Substitutions in a nanobody against phosphoribosylglycinamide formyltransferase

The target is phosphoribosylglycinamide formyltransferase from the Terrabacteria group, possibly one domain of it: MDVKYELKSLIAKKASSLKKVCEILGHRKNEQVSPNNITNKLRRKTIKFEEVQDILDVLDYHIEFVENKR
The binder is a nanobody, numbered like the target sequentially along its chain, and it starts as: QVQLVESGGSLVQPGGSLRLSCAASGRTSILNRMGWFRQAPGKEREFVAAINLDLGTTNYADSAKGRFTLSRDNTKNTVYLQMNSLKPDDTAVYYCAAALRAGRYGSAEDYDYWGQGTQVTVSS

Co-folded model of the target and the binder:
């Protein structure tokens, strides 16, 4: 699973953009959220799990942990 | 911390309409979703409708589609449930709920805050 590819796919499915997602996040956090910083973290594979969760919340997705079948 | 206060529950005749309101207060900027659930006596709490506060996307239970409309006031952290063509089966306590994170919109366990409920009675 590649986080960069998956997030780009989900943004496209919602007919949105990383810029728009970051605007929503900035408003929710009352701070600036830079699309370029997020893009750099995705390219460098340094994005935090919690940052991915915040993006997914805006896109109406969530992460589930599924136990392996026995 | 978030508080939810429902209003608008009433007694109505079959075929009538009601508009429920839910006002959110406190740290409302952290909310991802608001929605409505209902519980009739002797039944489990069931999903009615929900709205994603970031995208504005709405989802409805099958029993609500075509009759109920969920909307929000962009200026006041308030959601409304417009209920038309009411049936006796719609009789229940209606609860407003809010979630901090995206999750399963129809699953009560994925909601973090709950109102006290407002009674809707549709008399036959």
């Amino acid at each position: 699973m590649d986080v960069k590819y998956e997030l780009k796919s989900l943004i496209a499915k919602k007919a949105s953009s990383l810029k728009k997602v970051c605007e929503i996040l900035g408003h929710r956090k009352n701070e600036q959220v830079s699309p370029n910083n997020i893009t750099n973290k995705l390219r460098r594979k340094t994005i935090k799990f919690e940052e991915v969760q915040d993006i997914l919340d805006v896109l109406d997705y969530h992460i589930e942990f599924v136990e392996n079948k026995r | 911390q978030v508080q939810l206060v429902e209003s608008g529950g009433s007694l109505v005749q079959p075929g009538g309409s009601l508009r429920l309101s839910c006002a959110a207060s406190g740290r409302t900027s952290i909310l991802n979703r608001m929605g409505w659930f209902r519980q009739a006596p002797g039944k489990e709490r069931e999903f009615v409708a929900a709205i994603n506060l970031d995208l504005g996307t709405t989802n409805y239970a099958d029993s609500a589609k075509g009759r109920f409309t969920l909307s929000r006031d962009n200026t006041k952290n308030t959601v409304y449930l417009q209920m038309n063509s009411l049936k006796p089966d719609d009789t229940a306590v209606y609860y407003c709920a809010a979630a901090l994170r995206a999750g399963r919109y129809g699953s009560a366990e994925d909601y973090d805050y709950w109102g006290q409920g407002t009674q809707v009675t549709v008399s036959s």
Structures and binding effects alike are computed here, not measured, and any of them could be wrong.

Does changing the starting nanobody by R33Y and L55P together weaken its predicted interaction with the target?

Yes, the modelled interaction weakens, and the starting design remains the working design. Arg33, in CDR1, forms a salt bridge with the target's Asp60, and Leu55, in CDR2, rests against the target's Leu59. The variant has no reliable modelled pose, so what Tyr33 and Pro55 do instead is unknown. Tyrosine carries no positive charge to pair with Asp60, which probably contributes, but the two substitutions came together and their shares can't be separated.

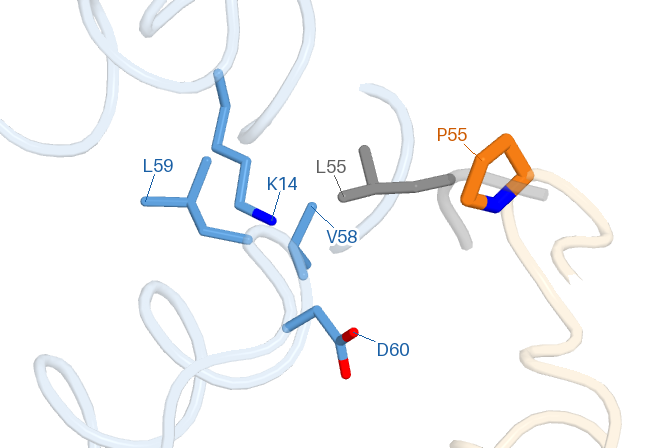
Close-up of L55P, with the old side chain in gray, the new one in orange and the target's Lys14, Val58, Leu59 and Asp60 in blue. Only one of the repeated predictions is pictured each time, with dashes for its possible hydrogen bonds; a bond that most other predictions lack is treated as absent in the text.

Is it true, as my colleague thinks, that the T57Y variant is predicted to bind the target more poorly than the working design? I would value your opinion.

No, it is predicted to bind more strongly, and T57Y is carried forward. Position 57 is in CDR2, where the original threonine has no steady contact with the target. Tyr57 lies against the target's Lys14 and its side chain hydrogen-bonds to that residue's backbone. Nearby, the side chain of Asn52 gains a hydrogen bond to the backbone of the target's Asp57, while Ile30 loses its backbone hydrogen bond to Arg28. The likely reason for the gain is size: tyrosine is large enough to make contact where threonine makes none.

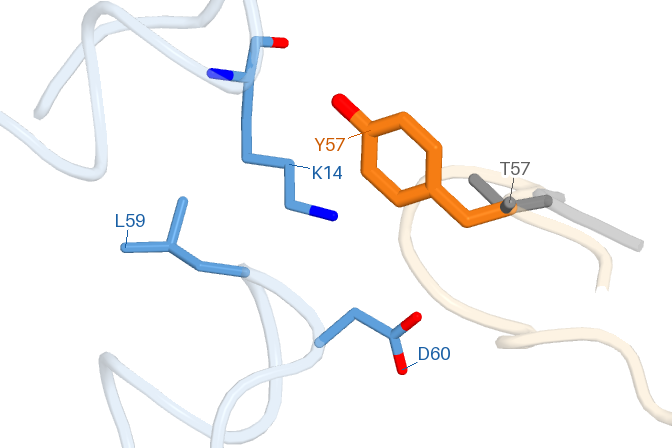
Close-up of T57Y with the target's Lys14, Leu59 and Asp60.

What are S29L and N32V, made together, likely to do to binding?

They likely enhance it, by the computed ranking, so both join the working design. The two positions are in CDR1. Ser29 has only slight contact with the target's Arg28, whereas Leu29 rests against His27. Asn32 gives up a side-chain hydrogen bond to the backbone of the target's Asp57, and Val32 lies against that residue instead. Asn52 also loses its hydrogen bond to Asp60, and Arg101 its packing against Asp57. The prediction seems to favor the added nonpolar contact over the lost polar ones, though this pair alone doesn't show which substitution matters.

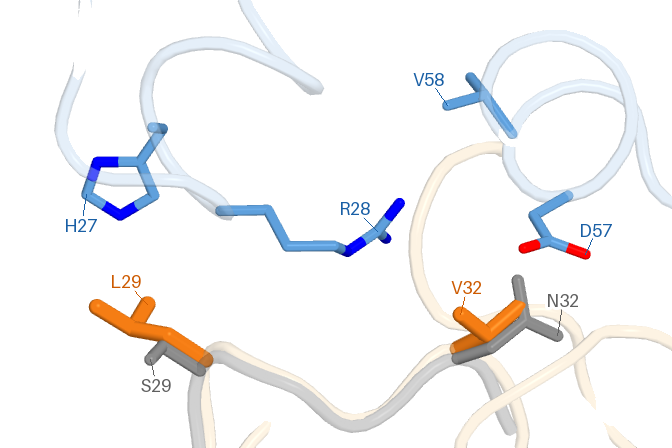
Close-up of N32V and S29L with the target's His27, Arg28, Asp57 and Val58.

Before I put L55F on the order sheet, tell me: is it predicted to hurt binding to the target?

Yes, predicted binding suffers, and Leu55 stays. In the working design this CDR2 leucine sits against the target's Val58 and Leu59. Phe55 keeps Val58, gives up Leu59, and reaches Lys20 and Ile24. Elsewhere Tyr57 gains contact with Asp60 and Arg101 gains a hydrogen bond to Gln53, while the binder's Asp54 loses its contact with Val58. On paper that is no poorer a set of contacts, so they don't explain the drop. A larger nonpolar side chain is evidently not an automatic improvement here.

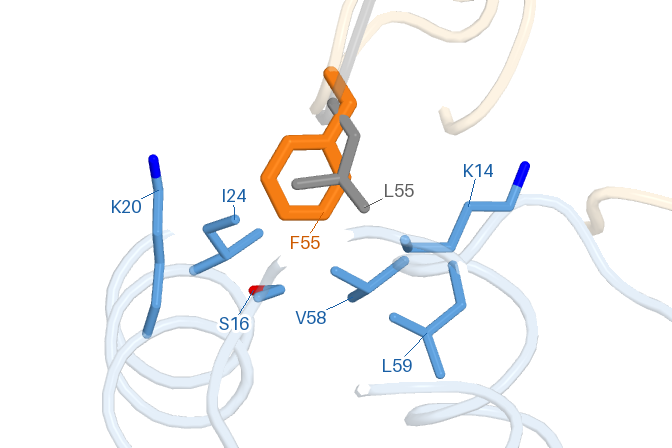
Close-up of L55F with the target's Lys14, Ser16, Lys20, Ile24, Val58 and Leu59.

Is it correct to say that the variant with both R33V and A102R is predicted to outperform the working design in binding the target?

Incorrect; it is predicted to underperform by a wide margin, and neither substitution is kept. Arg33 in CDR1 loses its salt bridge with the target's Asp60, and Val33 finds no steady contact to replace it. In CDR3, Ala102 already makes a backbone hydrogen bond to Asp57 and lies against Asp57 and Asp60. Arg102 keeps these and adds a salt bridge to Asp60, a hydrogen bond to its backbone, another to His62, and contact with Tyr61. Gly103, however, loses its backbone hydrogen bond to His62. Moving the positive charge from 33 to 102 apparently doesn't make up for the change, but the contacts don't fully say why, and the pair can't be split.

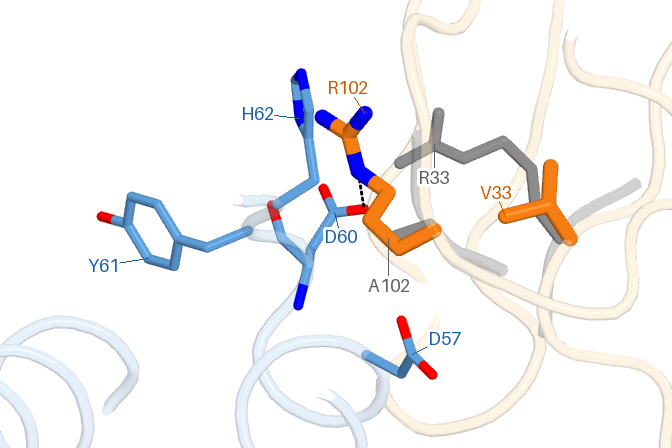
Close-up of A102R and R33V with the target's Asp57, Asp60, Tyr61 and His62.

Does the variant with both L55K and R101I bind the target more tightly than the working design does, as far as the model can tell?

No, it is predicted to bind far less tightly, and the working design is unchanged. Leu55 in CDR2 rests against the target's Val58 and Leu59. Arg101 in CDR3 lies against Gln53 and forms salt bridges with Asp54 and Asp57. The variant's pose isn't trustworthy enough to read new contacts from. A plausible reason is that isoleucine has no charge with which to pair with the two aspartates, but L55K came along with it, so neither can be blamed alone.

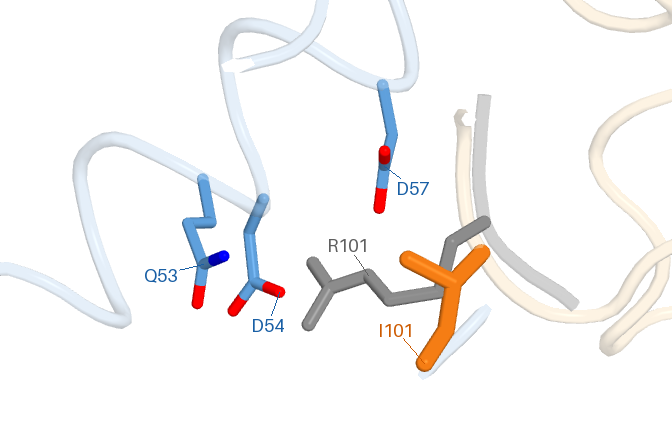
Close-up of R101I with the target's Gln53, Asp54 and Asp57, the variant laid onto the earlier design's pose.

Does L29S weaken the predicted interaction between the binder and the target?

No, the modelled interaction is essentially unaffected; with no gain to carry forward, Leu29 stays. This substitution returns one CDR1 position to its original serine while leaving Val32 in place. Leu29's contact with the target's His27 shrinks to a slight touch on His27 and Arg28. Its nonpolar contact therefore seems to be worth little by itself. That hints that N32V did more of the work when the two arrived together, though N32V was never tried alone.

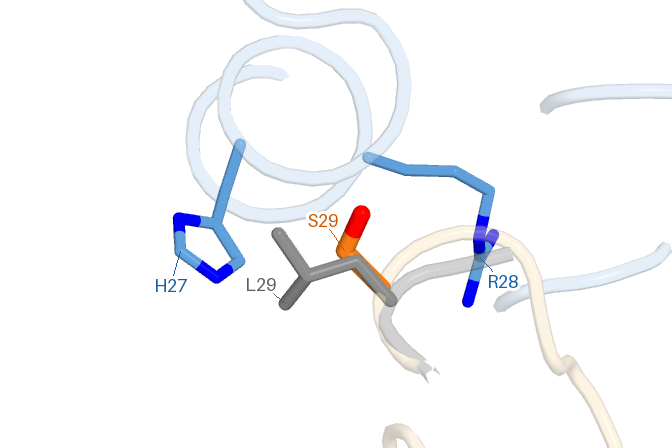
Close-up of L29S with the target's His27 and Arg28.

Is it true, as my colleague thinks, that the Y57R variant is predicted to bind the target more poorly than the working design?

Yes, your colleague is right as far as the prediction goes, and the drop is large. Tyr57 is kept. This CDR2 tyrosine lies against the target's Lys14 and hydrogen-bonds to its backbone. Arg57 has neither contact and instead brings a second positive charge near that lysine. Asn52 gains a hydrogen bond to Asp60, while Leu29 loses its contact with His27. Repulsion between like charges is the probable reason, and here a single substitution accounts for the whole effect.

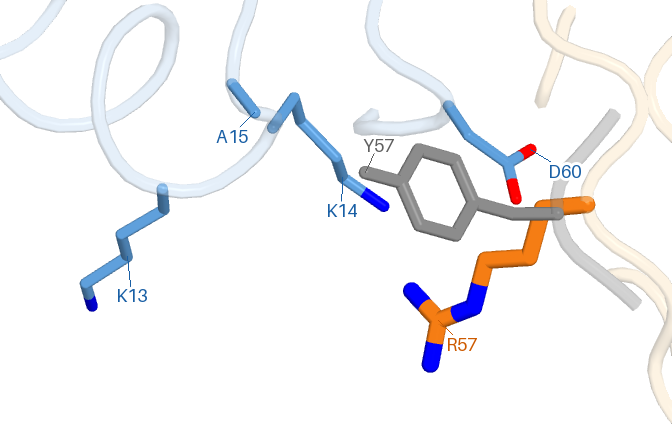
Close-up of Y57R with the target's Lys13, Lys14, Ala15 and Asp60.

What's D54I likely to do to binding?

Likely nothing, by the prediction, so Asp54 remains in the working design. The binder's Asp54, in CDR2, forms a salt bridge with the target's Arg28 and touches Ile24 and Val58. Ile54 loses the salt bridge but lies against Arg28, Asp57 and Val58. Around it, Leu29 and Leu31 gain backbone hydrogen bonds to Arg28 and Asn52 gains one from its side chain to Asp60. Leu29 loses His27, Leu55 loses Leu59, and Tyr57 loses its hydrogen bond to Lys14's backbone. The gains and losses may roughly cancel; at least, the salt bridge with Arg28 doesn't appear indispensable.

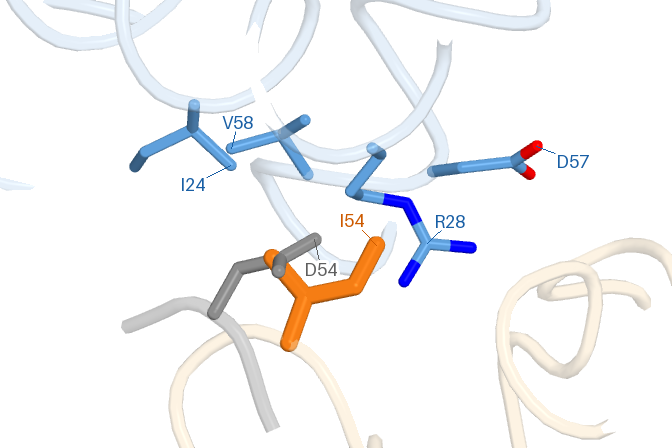
Close-up of D54I with the target's Ile24, Arg28, Asp57 and Val58.

Before I put I30S on the order sheet, tell me: is it predicted to hurt binding to the target?

No, it's essentially neutral in the prediction, and Ile30 stays. Position 30 is in CDR1, and by this stage its isoleucine has only a slight contact with the target's Arg28. Serine there has much the same slight contact. With so little interface at this position, exchanging a nonpolar side chain for a small polar one probably has little to act on.

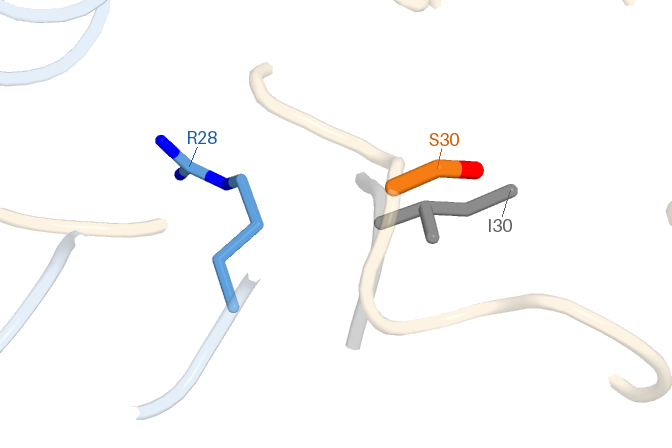
Close-up of I30S with the target's Arg28.

Is it correct to say that the R33N variant is predicted to outperform the working design in binding the target?

Incorrect; it is predicted to underperform, and Arg33 is retained. The CDR1 arginine's salt bridge with the target's Asp60 disappears, leaving Asn33 with only a slight contact there. Arg101 gains contact with Asp57 and Tyr105 gains a hydrogen bond to Asp60, but Gly103 loses its backbone hydrogen bond to His62. Asparagine is polar but uncharged, so losing the charge pairing is the likely reason. This time position 33 changes alone, which supports the suspicion raised by R33Y and R33V in their pairs.

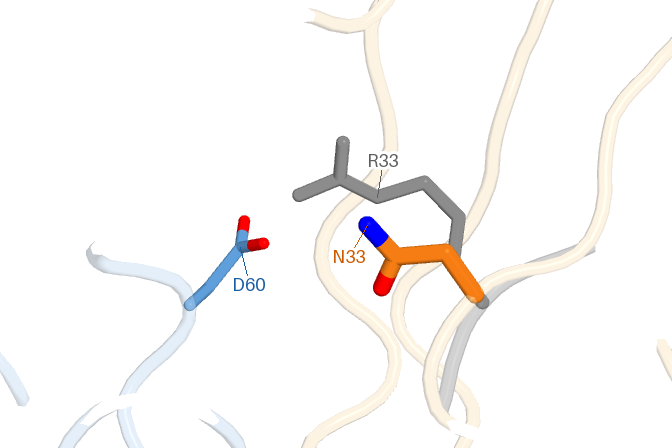
Close-up of R33N with the target's Asp60.

Does the variant with both Y57N and R101H bind the target more tightly than the working design does, according to the model?

No, it is predicted to bind far less tightly, so neither substitution is kept. In CDR2, Tyr57 gives up Lys14, and Asn57 instead contacts and hydrogen-bonds to the target's Asp60. In CDR3, Arg101 loses its salt bridges with Asp54 and Asp57; His101 lies against Gln53 and Asp57 and hydrogen-bonds to Asp57. Asn52 gains a hydrogen bond to Asp60, while Leu29 loses His27 and Leu55 loses Val58. Histidine is a weaker partner for acids than arginine because it is often uncharged, which may contribute, but the pair leaves the shares unknown.

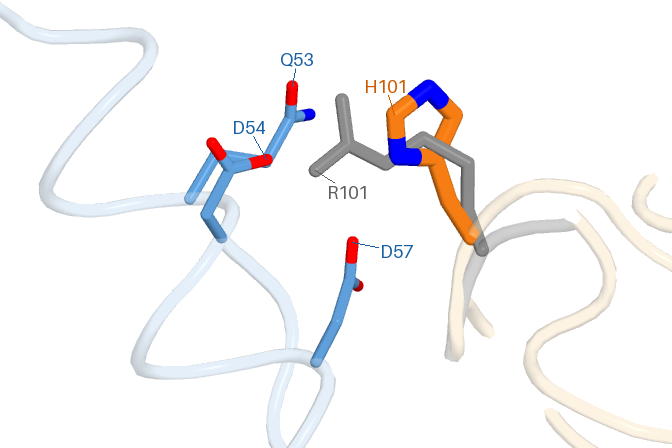
Close-up of R101H with the target's Gln53, Asp54 and Asp57.

Do L29S and Y57S together weaken the predicted interaction between the binder and the target?

Yes, the modelled interaction weakens, and the working design keeps Leu29 and Tyr57. Ser29, in CDR1, again only grazes His27 and Arg28. In CDR2, Ser57 loses Tyr57's contact and hydrogen bond with Lys14, gaining a hydrogen bond to the target's Asp60; Asn52 gains one there too. Since L29S alone makes almost no predicted difference, the loss points towards Y57S. Serine is probably too small to replace what tyrosine does at Lys14.

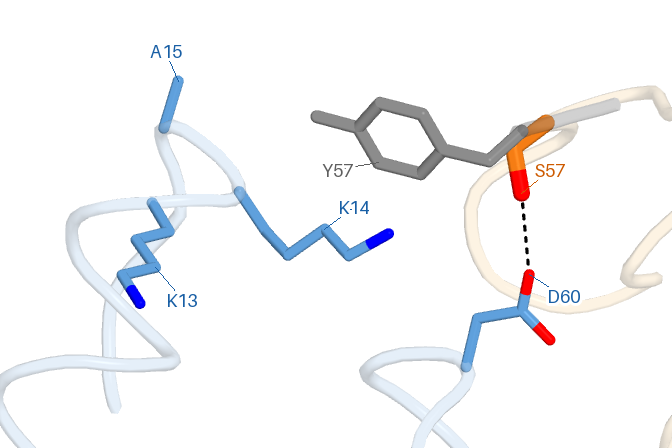
Close-up of Y57S with the target's Lys13, Lys14, Ala15 and Asp60.

Is it true, as my colleague thinks, that the variant with both V32Y and Y57R is predicted to bind the target more poorly than the working design?

Yes, your colleague agrees with the model: predicted binding is far poorer, and both original residues stay. Val32 in CDR1 rests against the target's Asp57, and Tyr57 in CDR2 holds on to Lys14. No dependable pose is available to show what the new side chains do. Y57R alone already causes a large predicted loss, plausibly by setting positive charge near Lys14, so it could account for this result. Whether V32Y adds to the harm remains unknown.

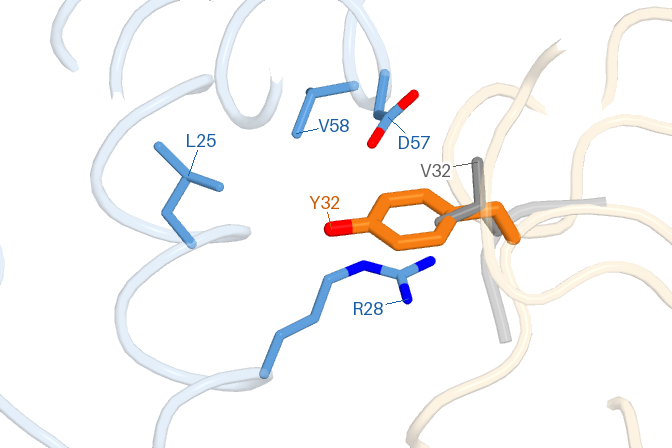
Close-up of V32Y with the target's Leu25, Arg28, Asp57 and Val58.

What's D54G likely to do to binding?

Likely enhance it, according to the prediction, and Gly54 enters the working design. This CDR2 substitution gives up the salt bridge with the target's Arg28 and most of the contact with Ile24 and Val58. Meanwhile Asn52 gains a hydrogen bond to Asp60, and Leu55 gains contact with Lys20 and Ile24 while losing Leu59. Glycine has no side chain, so it may leave its neighbor Leu55 more room to settle. The bulkier Ile54 brought Leu55 no such gain, which fits its neutral result.

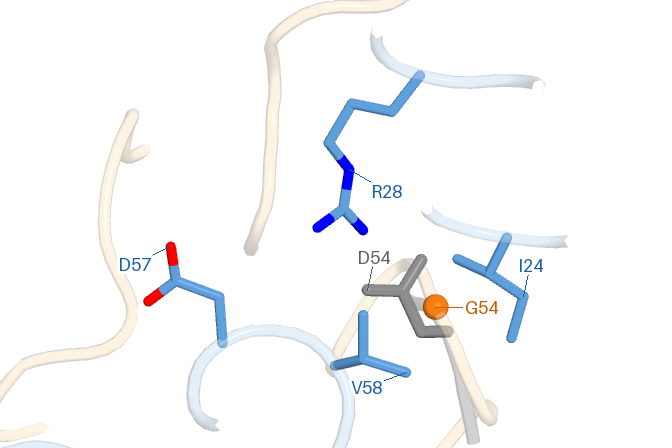
Close-up of D54G with the target's Ile24, Arg28, Asp57 and Val58.

Before I put L53I on the order sheet, tell me: is it predicted to hurt binding to the target?

No, it's essentially neutral in the prediction, and Leu53 is left alone. This CDR2 leucine only brushes the target's Arg28, and Ile53 has no steady contact at all. Leu55 gains Leu59 but loses Lys20, and Tyr57 loses contact with Leu59 and Asp60. Leucine and isoleucine are similar in size and both nonpolar, so a small effect at a marginal position is unsurprising.

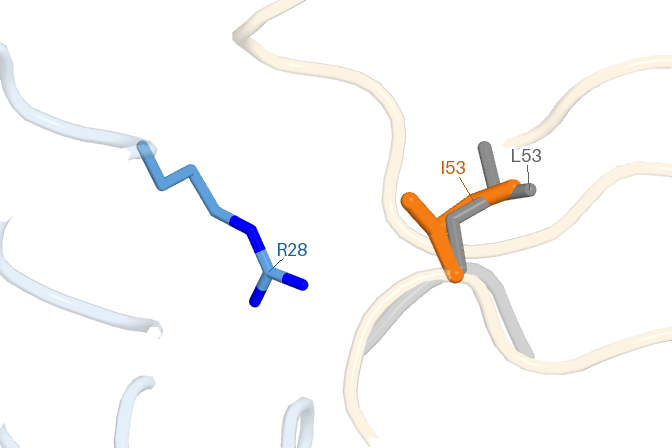
Close-up of L53I with the target's Arg28.

Is it correct to say that the N52I variant is predicted to outperform the working design in binding the target?

Incorrect; it is predicted to underperform badly, and Asn52 stays. The side chain of this CDR2 asparagine hydrogen-bonds to the target's Asp60 and to the backbone of Asp57. Ile52 still lies against Asp60 but makes neither hydrogen bond, and Arg33 loses its salt bridge with Asp60 as well. Val32 gains Arg28 and Leu55 gains Leu59, while Leu55 loses Lys20 and Tyr57 loses Leu59. The likely reason is polarity: isoleucine's side chain can't hydrogen-bond.

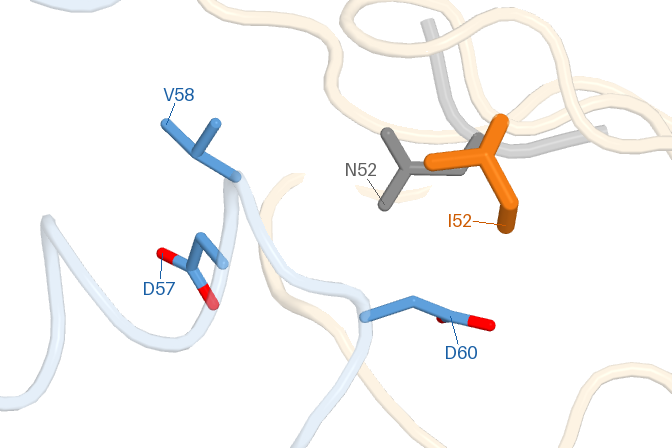
Close-up of N52I with the target's Asp57, Val58 and Asp60.

Which design comes out best, then?

The best is the one carrying S29L, N32V, D54G and T57Y. It is predicted to bind far better than the start, with moderate confidence in its modelled interface: QVQLVESGGSLVQPGGSLRLSCAASGRTLILVRMGWFRQAPGKEREFVAAINLGLGYTNYADSAKGRFTLSRDNTKNTVYLQMNSLKPDDTAVYYCAAALRAGRYGSAEDYDYWGQGTQVTVSS

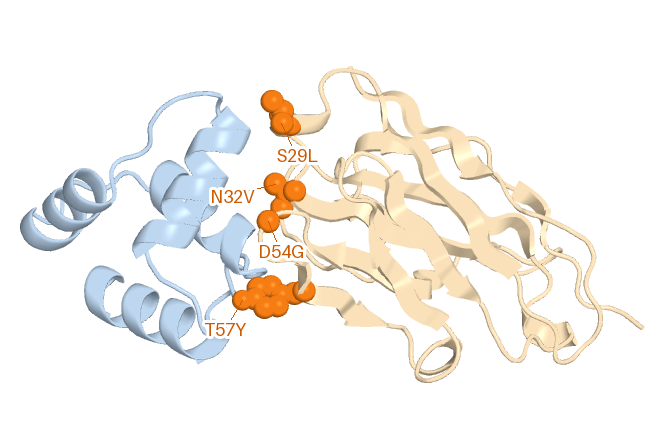
The whole final complex, with the target in pale blue, the binder in pale orange and the side chains that differ from the start as orange spheres.

What does this target want from a binder?

The predictions favor positive charge and hydrogen-bonding groups facing the target's acidic residues Asp54, Asp57 and Asp60. Arg33 is the clearer case: asparagine alone weakens predicted binding, and tyrosine and valine fail in pairs. Arg101 looks important too, though it was only ever changed alongside another residue. Asn52 should keep a side chain that can hydrogen-bond. Ala102 is best left as it is, since an extra arginine there, tried only without Arg33, didn't rescue binding.

At position 57, beside the target's Lys14, the predictions favor a large, uncharged tyrosine. Arginine should be avoided, and the small polar replacements also fared worse, though always in company. Position 55, facing Lys20, Ile24 and Val58, favors leucine: phenylalanine alone is worse, and proline and lysine fail in pairs. Next to it, glycine at 54 beats both aspartate and isoleucine.

Valine at 32 is favored, but it was tested only together with Leu29, which itself seems dispensable. Positions 30 and 53 tolerate the changes tried and offer little predicted leverage. More contacts don't reliably mean better predicted binding here, so a new side chain is best judged by its charge, size and polarity against the particular target residue it meets.